Designing a minibinder for bacterial ribosomal protein bS6

The target was the bacterial small ribosomal subunit protein bS6.

Target sequence: MAQLTANYETVMVFSMKNGEESVNALVEKFSSLIGENGTITKVDTWGQRALAYPINDETVGYYVVINFTSKPDFPAELDRIYKITDGVLRSLIVAKDEEEVKEEPKEEEAPAAPAAEEPAAPAEQ

Starting binder sequence: GRIYNIKVDEDMPGIMIVYYEEDGRRMNKRVPFDPKSKKDIRMARRMYERLKRKYPDRDFGYLEKILKNQ

All structures and changes in binding described here were predicted by computer, and none was measured experimentally.

Trial 1. Replacing I with M at position 15, P with R at position 35 and M with G at position 47 was predicted to be damaging. In the starting design, the first baseline, the binder's strand residue I15 lay against target V11, W46 and Y63, loop residue P35 met target A52, and helical M47 grazed the target's tail. The variant could not be placed reliably on the target. Lost shape fit, a looser loop or a helix weakened by glycine could each have contributed.

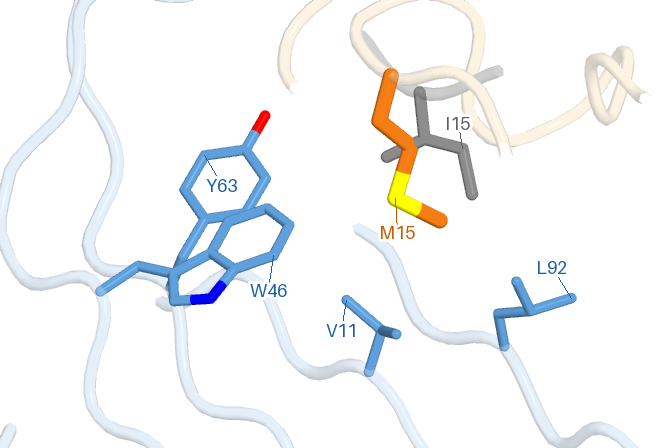
I to M at position 15 near target V11, W46, Y63 and L92, with the old side chain gray, the new one orange and target residues blue. The close-ups each come from a single predicted structure, whose polar contacts are dashed; the description keeps to bonds found in a majority of the models.

Trial 2. With R to H at position 2 and Y to A at position 19, the binder was predicted to bind far worse. Its R2 had only brushed target E107 and E108, and Y19 had no lasting target contact, so the old contacts explained little. No dependable pose emerged. Removing a large ring from the second strand may have weakened the binder's own fold.

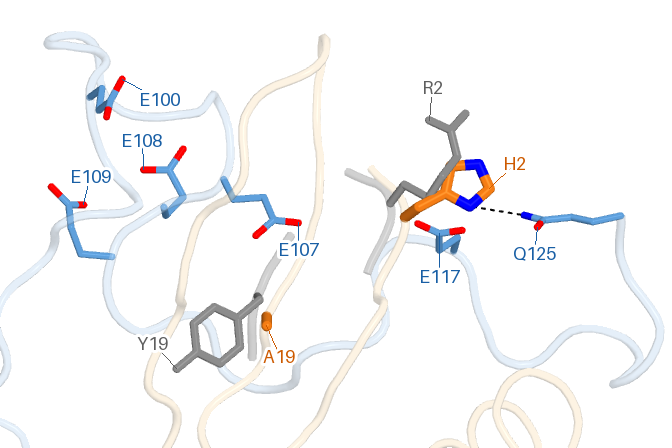
R to H at position 2 and Y to A at position 19, with target E100, E107, E108, E109, E117 and Q125.

Trial 3. The combination of I to R at position 3, K to E at position 7 and P to M at position 13 was predicted to bind worse. Binder I3 had rested on target A121, while K7 had no steady partner. Loop residue P13 had lain against target Y53, with its backbone hydrogen-bonded to target Y63. Proline restricts a backbone, so losing it might have loosened this loop, but the new pose was too uncertain to tell.

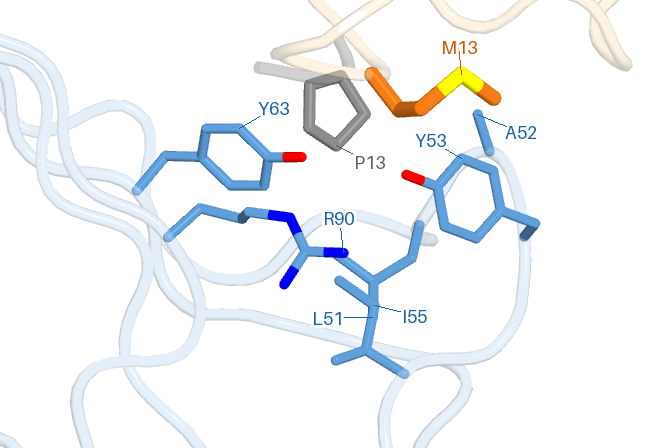
P to M at position 13, with target L51, A52, Y53, I55, Y63 and R90.

Trial 4. Two charge reversals, E to K at position 10 and R to E at position 46, were together predicted to be damaging. The binder's E10 had hydrogen-bonded to target Y53 through its backbone, and its helical R46 had just reached target E124. The variant had no reliable placement. A backbone bond need not depend on the side chain, so these contacts gave no clear cause.

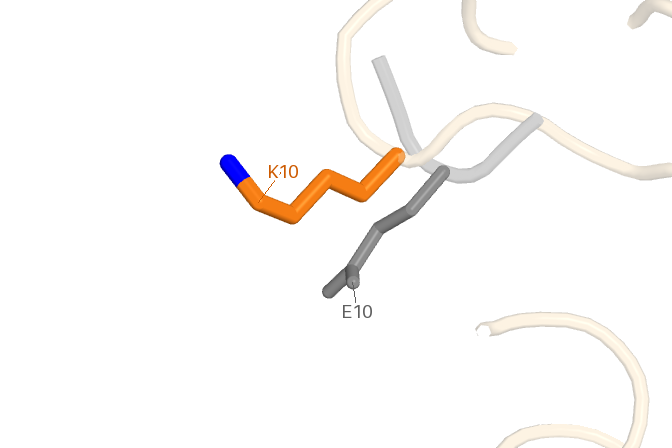
E to K at position 10, with no target residue near enough to draw.

Trial 5. On its own, G to E at position 14 gave a design predicted to bind worse. This binder glycine sat in a loop, in faint contact with target W46 and Y63, and the variant's pose was uncertain. Glycine fits tight spaces and unusual turns, so the loop as it then stood may have been unable to accommodate a long, charged side chain.

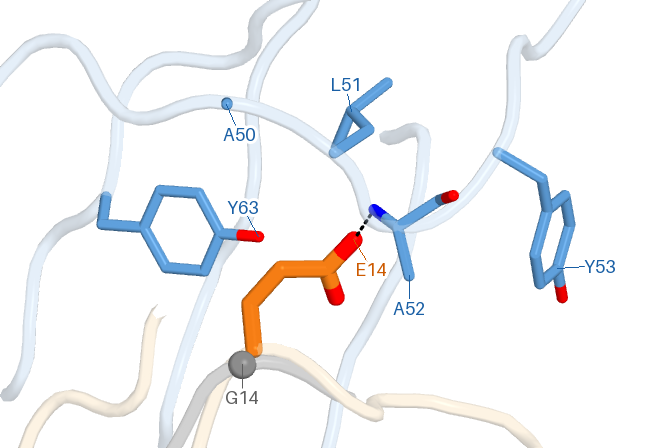
G to E at position 14, with target A50, L51, A52, Y53 and Y63.

Trial 6. Changing K to E at position 7 and N to K at position 28 was predicted to be highly damaging. Binder K7 lay outside the steady interface, whereas N28, in the third strand, made a backbone hydrogen bond to target K96. The model could not settle on a complex. A new lysine beside K96 might have been repelled, although K to E at position 7 had now appeared in two losing variants and could not be excluded.

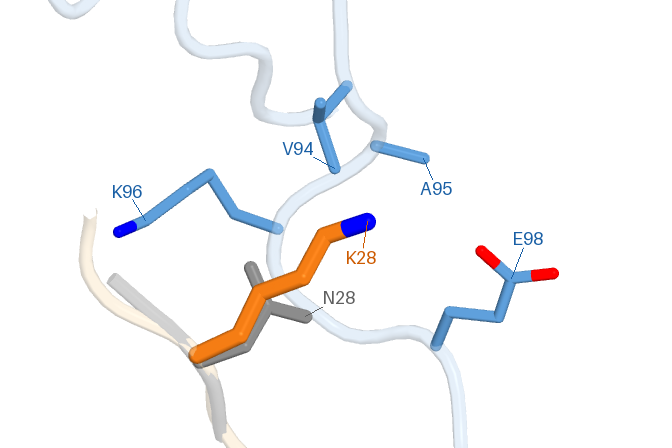
N to K at position 28, overlaid on the earlier pose, with target V94, A95, K96 and E98.

Trial 7. After E to Y at position 10 and V to N at position 31, the binder was predicted to bind far worse. Its E10 had made the backbone bond to target Y53, and V31 had lightly touched target W46. No trustworthy pose remained. Valine favors strands much more than asparagine does, so the third strand may have suffered, though the two replacements were not separated.

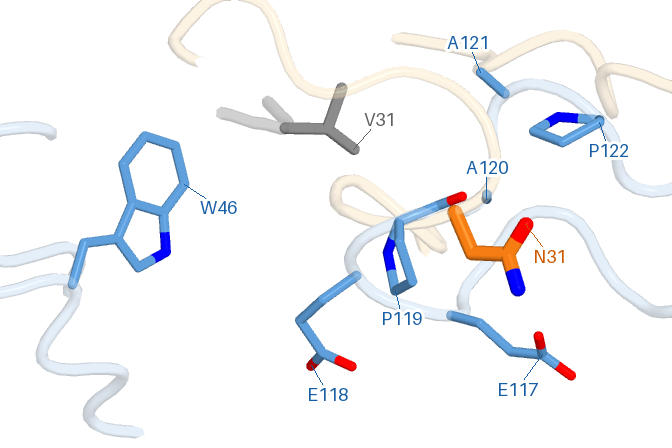
V to N at position 31, overlaid on the earlier pose, with target W46 and E117 through P122.

Trial 8. Replacing R with A at position 30 and K with R at position 54 was predicted to be highly advantageous, and both entered the baseline. Binder R30 had formed a salt bridge with target E9 and lain across V11 and V94, but it also held a positive charge near target K96. In the shifted pose, A30 hydrogen-bonded to E9 through its backbone. Binder K54 had paired with target E107, whereas R54 had no steady partner. Elsewhere, binder E21 met target V101, and binder G24 and R26 gained backbone-to-backbone bonds with target V101 and E99, respectively. Removing bulk and charge repulsion may have let the third strand settle along the target, although neither replacement was tested alone.

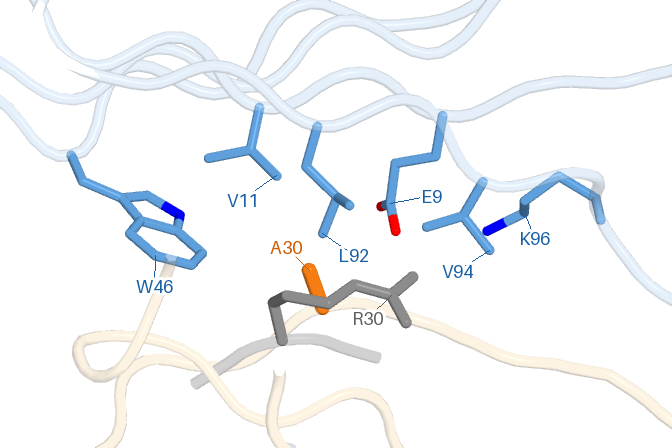
R to A at position 30, with target E9, V11, W46, L92, V94 and K96.

Trial 9. G to E at position 14, made alone on the new baseline, was predicted to bind far worse. Binder G14 had only skimmed target Y63. E14 pressed against target A52 and Y63 and hydrogen-bonded to Y63, and the pose moved. Added contacts thus did not guarantee a better prediction. The carboxylate had no salt-bridge partner and may have been costly to bury.

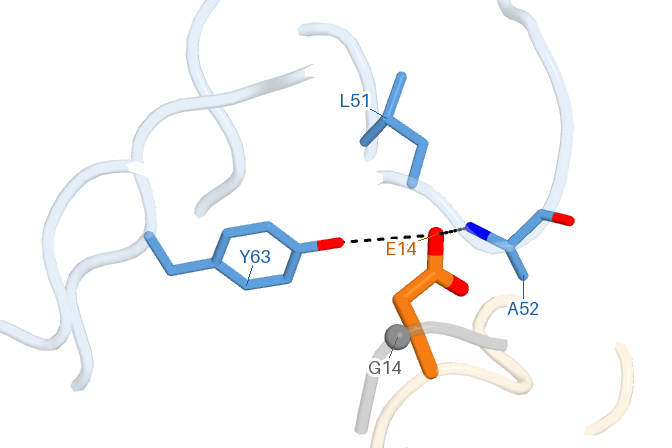
G to E at position 14, with target L51, A52 and Y63.

Trial 10. The single replacement M to S at position 27 was predicted to bind better and was carried forward. In the binder's third strand, M27 had made marginal contact with target D97, and S27 was similarly marginal with K96 and D97. A small polar side chain may have suited these charged neighbors, but the contacts hardly explained the gain.

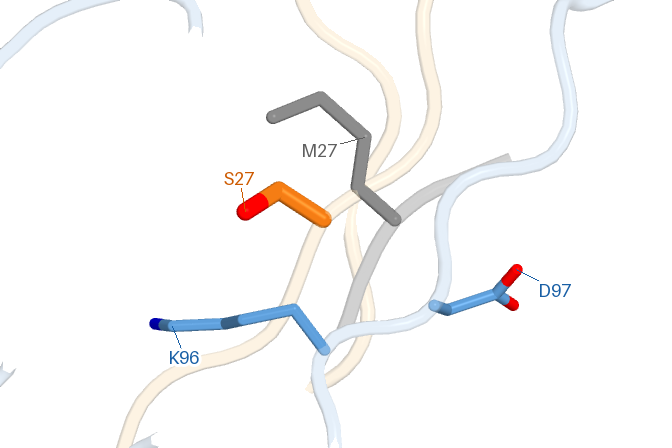
M to S at position 27, with target K96 and D97.

Trial 11. Together, R to Y at position 26 and F to T at position 33 were predicted to be severely damaging. Binder R26 had lain along target D97 and E99, holding E99 by both a backbone bond and a salt bridge. Binder F33 had only grazed target R49. The variant's placement was unreliable. Tyrosine could not supply the positive charge that suited this acidic stretch, and losing F33 may also have disturbed the binder's fold.

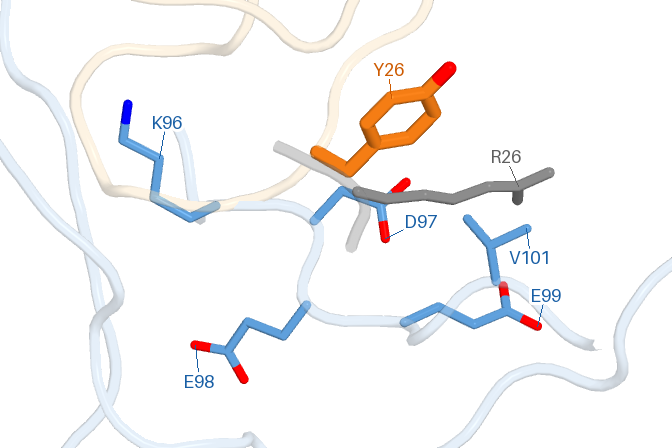
R to Y at position 26, overlaid on the earlier pose, with target K96, D97, E98, E99 and V101.

Trial 12. The three replacements M to F at position 12, G to E at position 14 and I to A at position 15 were predicted to be advantageous, and all joined the baseline. Binder F12 kept methionine's contacts with target V11, V13, R90, S91 and L92 and also reached Y63. Binder E14 lay against target L51, A52, Y63 and R90, hydrogen-bonded to the A52 backbone and formed a salt bridge with R90. Binder A15 retained target W46 but gave up V11 and Y63. As the pose shifted, binder D9 gained target L92 and binder P13 gained A52, while the links from binder E10 and P13 to Y53, and from P13 to Y63, disappeared. The glutamate that had twice been unfavorable alone now had a charge partner, perhaps because its new neighbors allowed the loop to reposition. The gain could be credited only to the group.

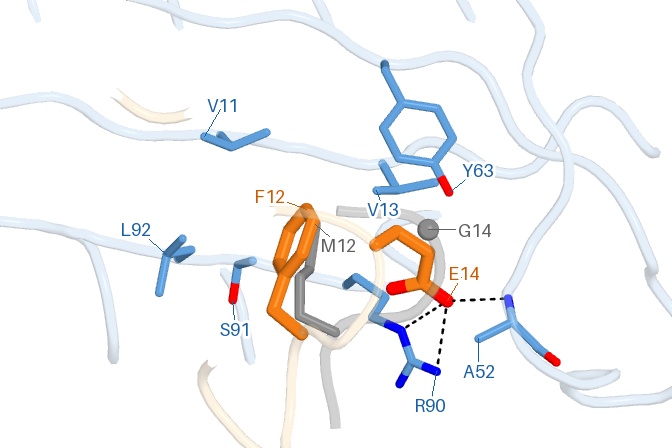
M to F at position 12 and G to E at position 14, with target V11, V13, A52, Y63, R90, S91 and L92.

Trial 13. A variant with F to M at position 12, A to I at position 30 and V to G at position 31 was predicted to bind far worse. Binder F12 had covered the patch around target V11 and L92, A30 had bonded to target E9 and touched W46, and V31 had brushed W46 and P122. No reliable complex was found. Methionine had served at position 12 earlier, but may not have suited the rearranged loop. Crowding by isoleucine or a strand loosened by glycine was also plausible.

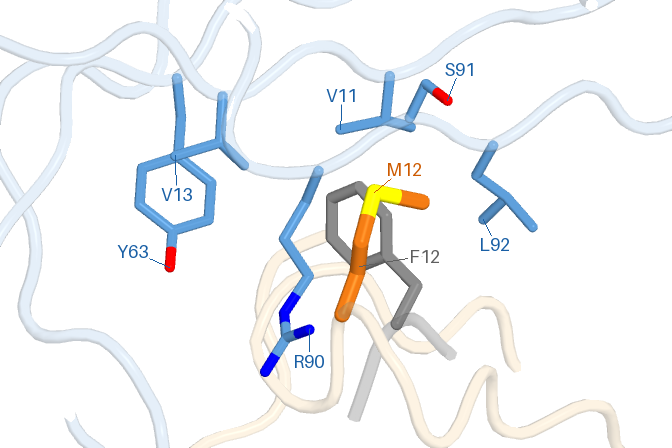
F to M at position 12, overlaid on the earlier pose, with target V11, V13, Y63, R90, S91 and L92.

Trial 14. F to K at position 12 was by itself predicted to be highly damaging. The binder's ring had rested on a largely nonpolar surface that included target V11, V13, Y63 and L92, and with lysine the pose became uncertain. Placing a positive charge on that surface, next to target R90, was probably unfavorable.

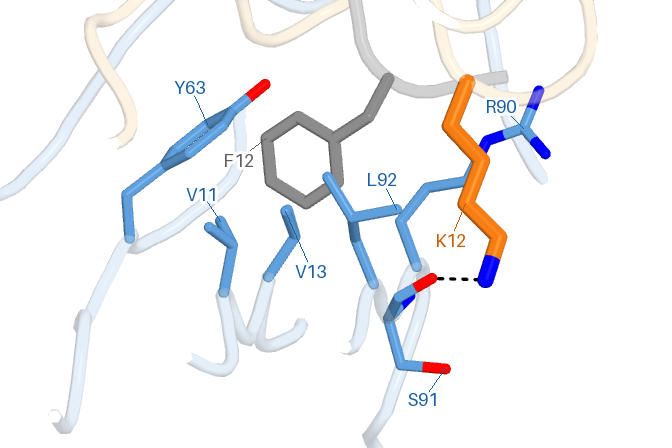
F to K at position 12, with target V11, V13, Y63, R90, S91 and L92.

Trial 15. D to N at position 11 was predicted to be tolerated, with essentially no change, and the baseline stayed. Binder D11 had been in slight contact with target R90, whereas N11 hydrogen-bonded to it through the backbone. The negative charge at this loop position therefore seemed dispensable.

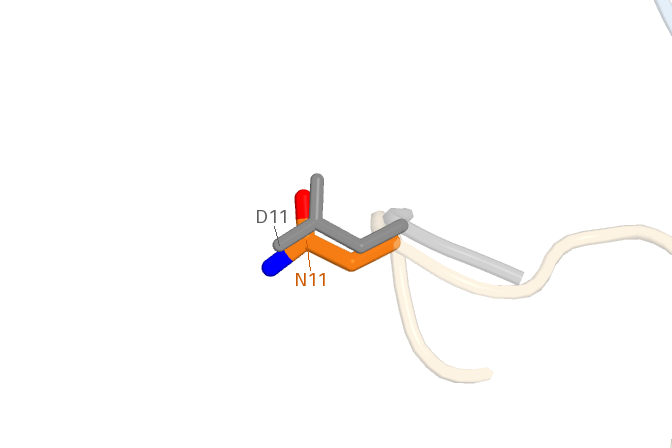
D to N at position 11, with no target residue near enough to draw.

Trial 16. With V to A at position 31, the binder was predicted to bind about as well, and the replacement was not kept. Binder V31 had grazed target W46 and P122, and A31 still grazed W46 in a shifted pose. Valine's branched side chain was apparently not essential here.

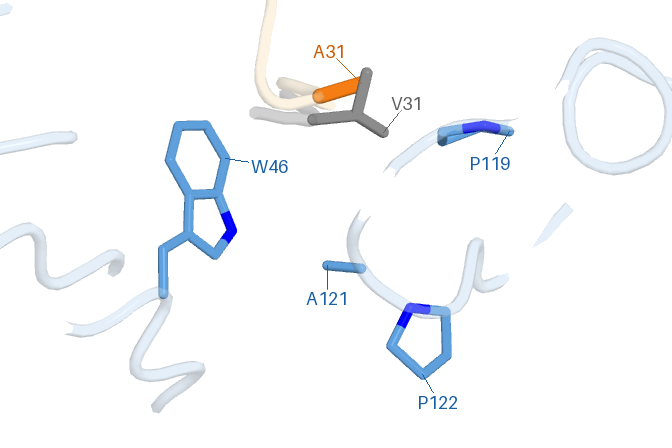
V to A at position 31, with target W46, P119, A121 and P122.

Trial 17. Replacing M with L at position 43 left predicted binding about the same, so the baseline was retained. The pose moved, but neither side chain at this position in the binder's helix made steady target contact, consistent with a mild exchange away from the interface.

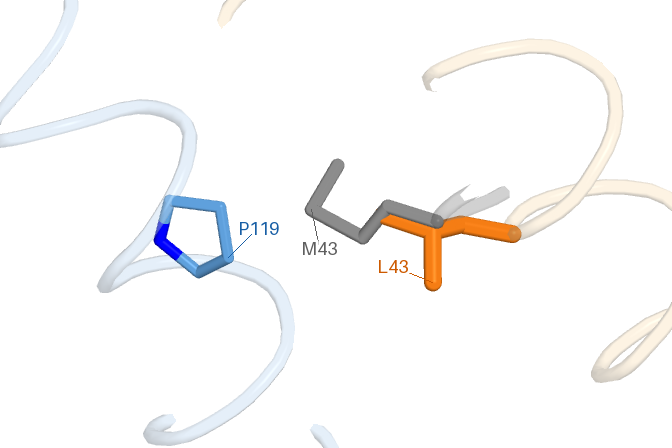
M to L at position 43, with target P119.

The best design overall came from trial 12. It carried F12, E14, A15, S27, A30 and R54, had a confidently modelled interface, and was predicted to bind far better than the start.

Final binder sequence: GRIYNIKVDEDFPEAMIVYYEEDGRRSNKAVPFDPKSKKDIRMARRMYERLKRRYPDRDFGYLEKILKNQ

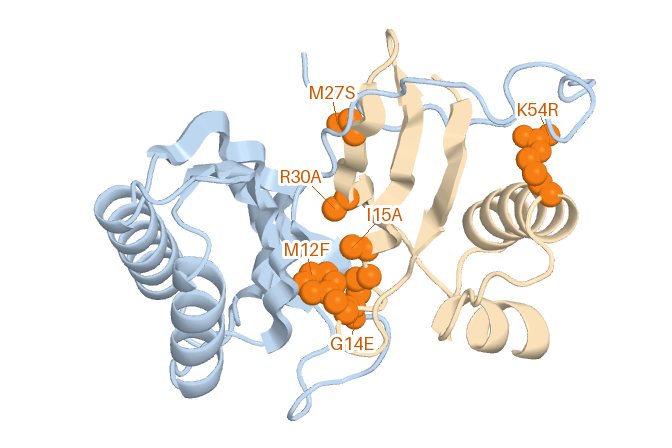
The final complex, with the target pale blue, the binder pale orange and the side chains that differ from the start as orange spheres.

The predictions favored a binder that met this target mainly through the loop around positions 12 to 14 and the third strand. Position 12 suited a large nonpolar side chain, with phenylalanine covering target V11, V13, Y63 and L92. E14 paired with target R90 and the A52 backbone, but was favored only in company with F12 and a small A15. Binder A15, A30 and P32 surrounded target W46, and I17 met V94. Along the third strand, the favored design had arginine at position 26 by the target's acidic stretch, a small polar serine at 27, asparagine at 28 bonding to target A95 through D97, and alanine at 30 with its backbone bonded to E9.

The predictions most clearly disfavored lysine at binder position 12 and glutamate at 14 without its accompanying changes. More tentatively, because the replacements came in groups, they argued against positive charge at 28 or 30 near target K96, bulk at 30, asparagine or glycine at 31, and loss of P13, Y19, R26 or F33. Mild replacements at positions 11, 31 and 43 were predicted to make little difference.